Side-chain edits to an antibody Fv against a cysteine methyltransferase

The binder covers an arginine-rich surface of a cysteine methyltransferase, where helices and the loops beside them also expose tyrosine, proline and alanine side chains. Every structure and every effect on binding described here is predicted by computation, not measured.

Target sequence: MDQLYFERSKRQLLRDALRPNEQRDLAFRRMILSIPSGKVSTYGAVAAAAGYPRYHRAVARLLRTDPADSLPWQRVLGAGGEIKLRGAAAKEQRARLKLEGVAFISGRVDMNQFEHILAPWQVYRTE

Starting Fv: VH: EVKLEESGGGLVQPGRSMKLSCVASGFDIKNNIGNWVRQSPEKGLEWIAQIENFDDDTETYYSDSVKGRFTISRDDSKSSVYLQMKNLRSEDMGIYYCTWDYGPILNWGQGTSVTVSS VL: DVVMTQTPLSLPVSLGDQASISCRSSQSLQANPYINMLHWYLQKPGQSPKLLIHRASNRFSGVPDRFSGSGSGTDFTLKISRVEAEDLGVYFCSQDLKSPLTFGGGTKLELK

Binder residues carry the prefix H: (heavy chain) or L: (light chain), and target residues carry none. Numbering is sequential along each chain and follows no antibody scheme. At the start, the heavy chain spans P20, N21 and R24 and the stretch from R54 to R64, while the light chain lies over A49, P53, R54 and the region around P120. Each variant is made from the current lead, initially the starting design, and compared with it.

The first variant changes G to W at position H:103 in CDR-H3, and predicted binding stays about the same. The glycine only grazes P20 and Y52, whereas the tryptophan rests against Y52. The added contact brings no evident benefit, and the edit is not kept.

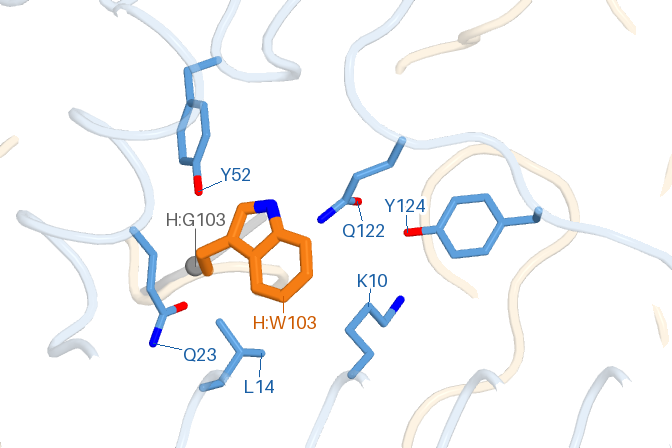
G to W at position H:103 near Y52, with the old side chain in gray, the new one in orange and target residues in blue. These views use one predicted model apiece and draw its polar contacts as dashes; the discussion ignores those that don't recur across predictions.

Combining N to Y at position H:32 with I to L at position H:33, both in CDR-H1, gives a large predicted loss. In the lead, H:N32 hydrogen-bonds to N21 and Y55, and H:I33 lies against R54 and Y55. The variant cannot be placed reliably on the target, so its contacts are unknown and neither edit can be singled out. Both are dropped.

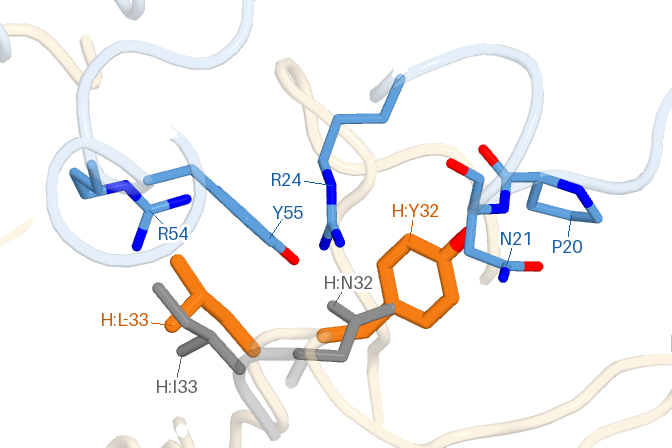
N to Y at position H:32 and I to L at position H:33, with N21, R24, R54 and Y55.

In CDR-L1, A to F at position L:31 together with M to G at position L:37 leaves predicted binding essentially level. The phenylalanine covers A45 and A48, which the alanine hardly reaches, while the glycine gives up the methionine's contact with P53. These changes may offset each other, and the lead stands.

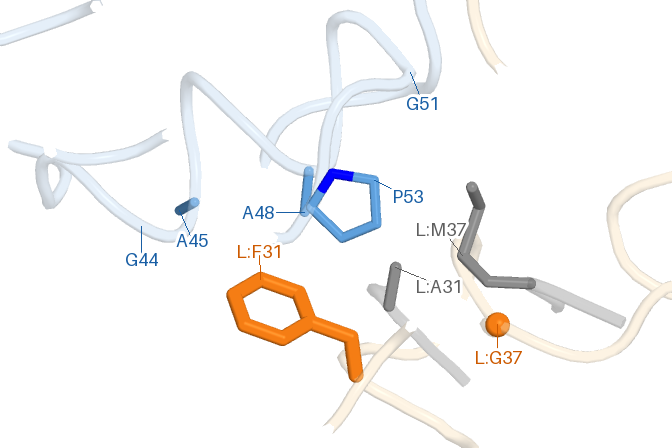
A to F at position L:31 and M to G at position L:37, with A45, A48 and P53.

With P to E at position L:33, also in CDR-L1, the Fv is predicted to bind much more tightly. The proline sits against I117, but the glutamate finds no stable partner, so local contacts do not explain the result. The Fv shifts, and CDR-H3 gains backbone hydrogen bonds to Y55 as CDR-H1 loses its bonds to that residue. Removing proline may free the loop, and a negative charge may suit this basic surface. The variant becomes the current lead.

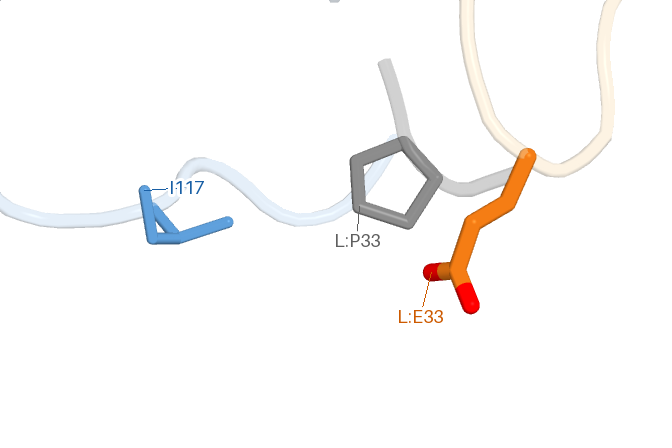
P to E at position L:33, with I117.

Q to L at position H:50 in CDR-H2, paired with M to G at position L:37, is computed to be strongly unfavorable. In the lead, H:Q50 only brushes R54 and L:M37 lies on G51 and P53; the variant has no dependable bound structure. The same glycine was tolerated earlier, which casts suspicion on the leucine, although the lead and the accompanying edit differ. Neither is kept.

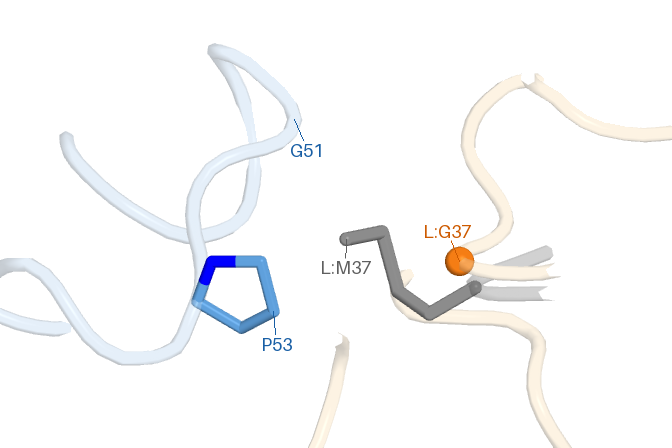
M to G at position L:37, laid onto the earlier design's pose, with G51 and P53.

The variant with A to T at position L:31 and N to T at position L:58 in CDR-L2 is a poorer predicted binder. L:A31 now rests on P53, a contact that threonine loses, and L:T58 gives up a marginal approach to V123 and Y124. Nearby, L:N32 loses its hold on A48 and P120. A disturbed CDR-L1 is a plausible cause, and the pair is set aside.

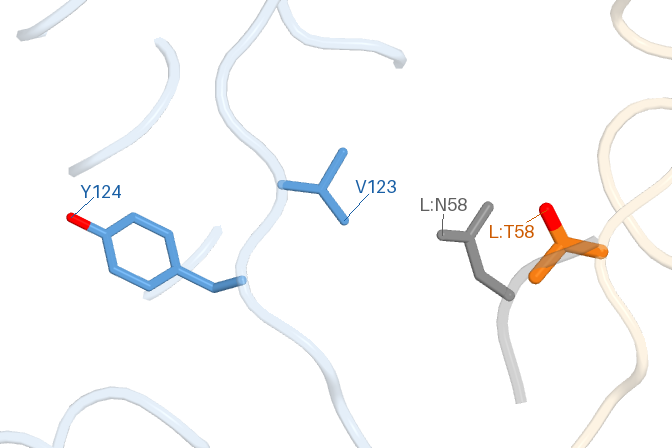
N to T at position L:58, with V123 and Y124.

N to D at position H:31 in CDR-H1 and D to L at position H:56 in CDR-H2 together yield a predicted gain. The aspartate keeps the asparagine's backbone hydrogen bond to R24 and adds a salt bridge with R61, while neither residue at H:56 makes a lasting contact. The Fv also shifts, restoring the contacts of H:I33 with R54 and Y55. The new charge pair is the likeliest contributor, though it is not tested alone. Both edits enter the current lead.

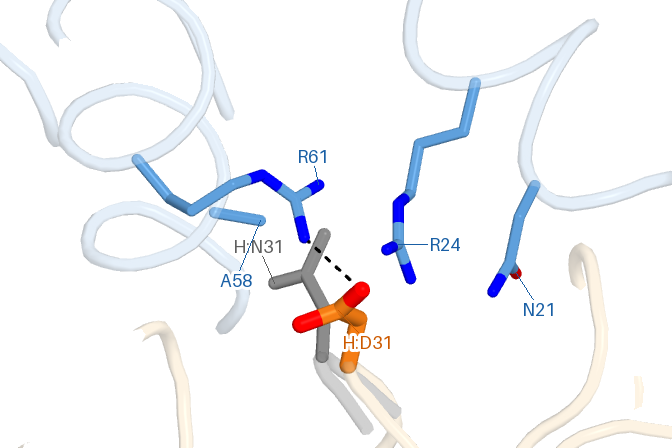
N to D at position H:31, with N21, R24 and R61.

A variant carrying N to W at position H:32 and F to L at position H:54 in CDR-H2 is expected to be a stronger binder. The asparagine hydrogen-bonds to N21 and R24; the tryptophan still bonds to N21 and spreads against P20, N21, R24, Y52 and Y55. Its broad ring and hydrogen-bond donor appear to suit this partly polar pocket. The leucine retains the phenylalanine's contacts with Y55, R57 and A58 and adds a backbone hydrogen bond to R61. The edits share the credit, and both are carried forward.

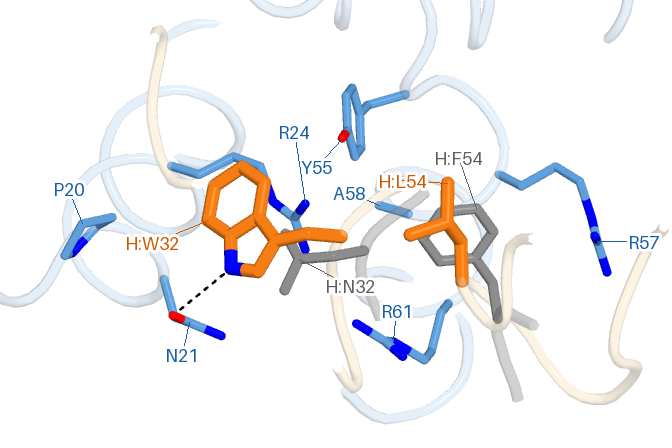
N to W at position H:32 and F to L at position H:54, with P20, N21, R24, Y55, R57 and R61.

Changing W to D at position H:32 alone produces a large predicted loss. The tryptophan's extensive contacts give way to a complex that cannot be modelled with confidence. Even with R24 close by, a small charged group probably cannot replace a ring enclosed by proline and tyrosines. The tryptophan stays.

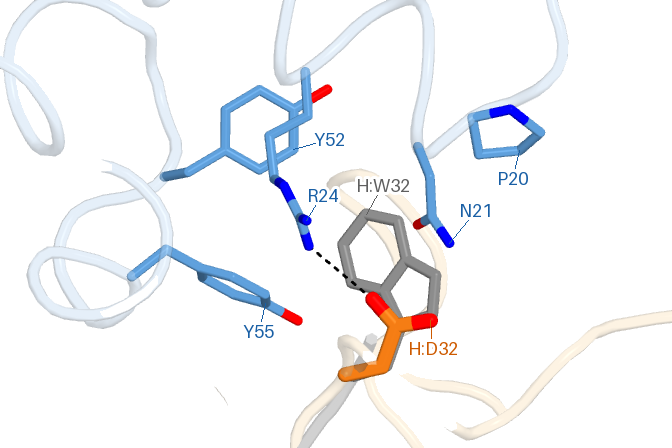
W to D at position H:32, with P20, N21, R24, Y52 and Y55.

Y to F at position L:34 in CDR-L1 makes little predicted difference. Both rings lie on P120, and phenylalanine also reaches Q122, so the hydroxyl seems dispensable. The lead is unchanged.

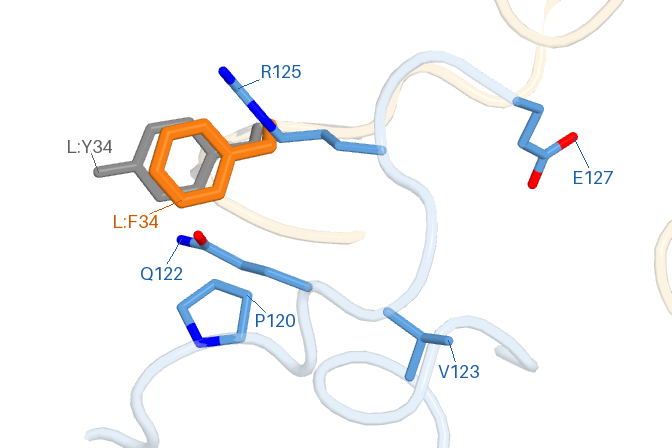
Y to F at position L:34, with P120 and Q122.

With E to K at position H:52 in CDR-H2 and A to G at position L:31, the Fv is predicted to bind much more weakly. The glutamate's salt bridge with R57 disappears, the lysine finds no partner, and H:L54 comes away from Y55 and R57. The glycine also loses the alanine's contact with P53. Reversing a charge beside an arginine is probably the greater cost, but the effects are not separated. Both edits are discarded.

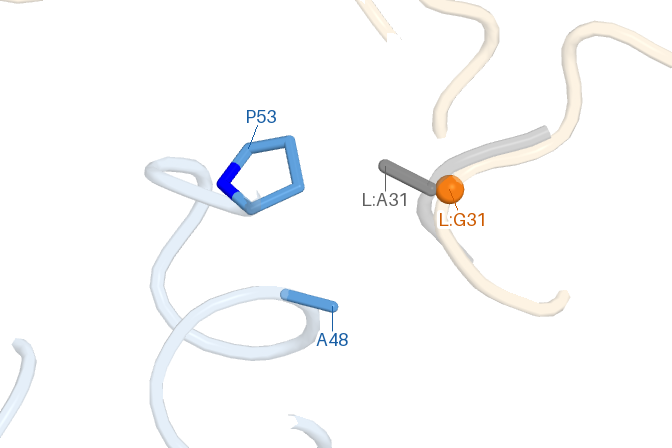
A to G at position L:31, with A48 and P53.

W to F at position H:32 with E to S at position L:33 gives a far poorer predicted binder. In the lead, the tryptophan fills its pocket and L:E33 has settled against P120; the variant adopts no reliable binding position. Phenylalanine is smaller and cannot donate a hydrogen bond to N21, but the lost glutamate could matter too. The lead keeps both residues.

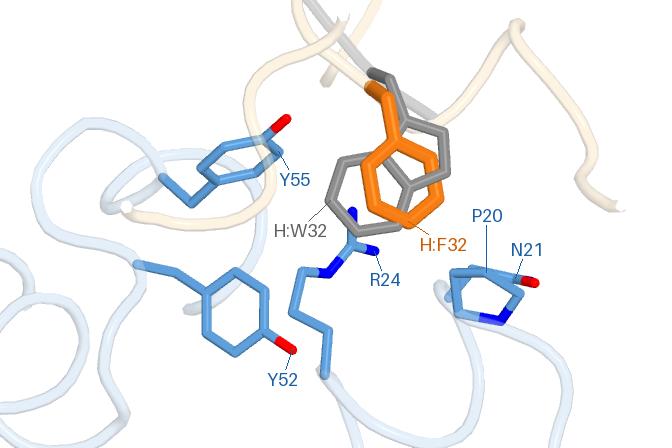
W to F at position H:32, with P20, N21, R24, Y52 and Y55.

The combination of L to R at position H:56 and S to Y at position L:99 in CDR-L3 is computed to be highly unfavorable. The leucine now lies along R64, and arginine brings a like charge close to it. The tyrosine presses against R54, which the serine scarcely meets, but the Fv shifts and H:W32 loses its bond to N21 and its contacts with R24 and Y52. Repulsion, added bulk or both may displace it. Neither edit is adopted.

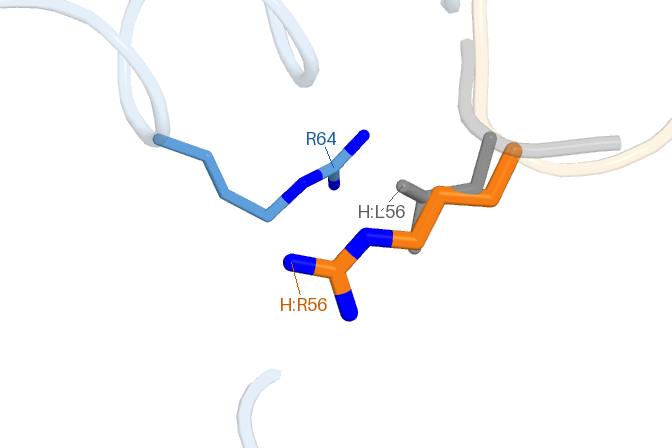
L to R at position H:56, with R64.

For W to N at position H:32 with L to Y at position L:97 in CDR-L3, the result is a large predicted loss. Asparagine hydrogen-bonds to R24 but lacks the tryptophan's broad packing, while tyrosine lies on P53 as leucine does. The contacts point to the emptied pocket, although the tyrosine may contribute. The lead is retained.

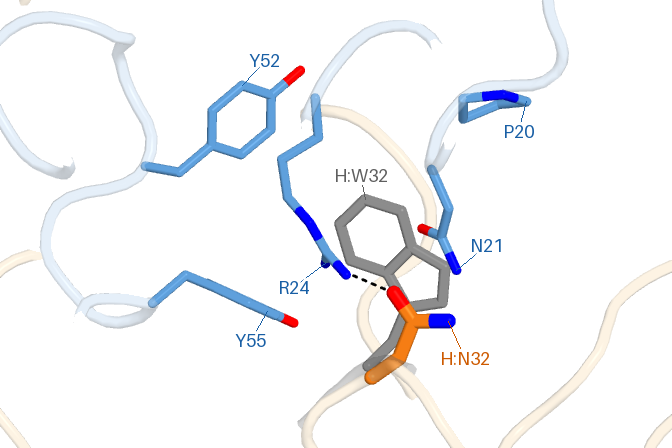
W to N at position H:32, with P20, N21, R24, Y52 and Y55.

The best design overall carries H:D31, H:W32, H:L54, H:L56 and L:E33. It is predicted to bind much more tightly than the starting Fv, with a confidently modelled interface.

Final Fv: VH: EVKLEESGGGLVQPGRSMKLSCVASGFDIKDWIGNWVRQSPEKGLEWIAQIENLDLDTETYYSDSVKGRFTISRDDSKSSVYLQMKNLRSEDMGIYYCTWDYGPILNWGQGTSVTVSS VL: DVVMTQTPLSLPVSLGDQASISCRSSQSLQANEYINMLHWYLQKPGQSPKLLIHRASNRFSGVPDRFSGSGSGTDFTLKISRVEAEDLGVYFCSQDLKSPLTFGGGTKLELK

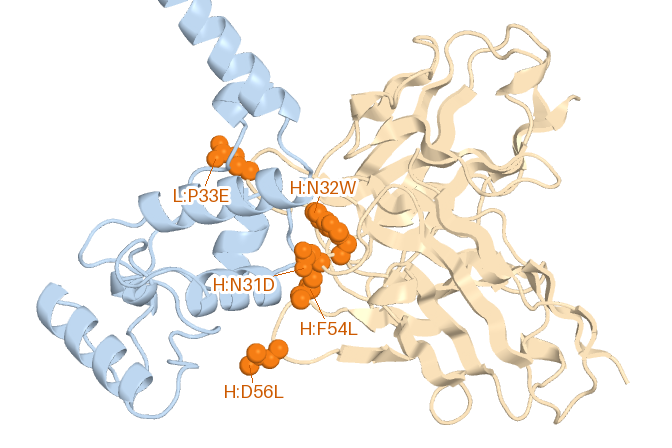
The final complex, with the target in pale blue, the binder in pale orange and the side chains that differ from the start as orange spheres.

For this target, the predictions favor tryptophan at H:32, set among P20, N21, R24, Y52 and Y55, and acidic side chains facing the arginines: H:D31 with R61, H:E52 with R57, H:D55 with R64, and H:D101 and L:D96 with R54. Nonpolar side chains complete the modelled interface, with H:I33 and H:L54 on Y55, H:L56 along R64, L:A31, L:M37 and L:L97 on P53, and either tyrosine or phenylalanine at L:34 on P120. Glutamate is favored over proline at L:33, though no direct contact accounts for this. The predictions argue against replacing H:W32 with a smaller residue and, on the evidence of paired edits, against positive charge at H:52 or H:56.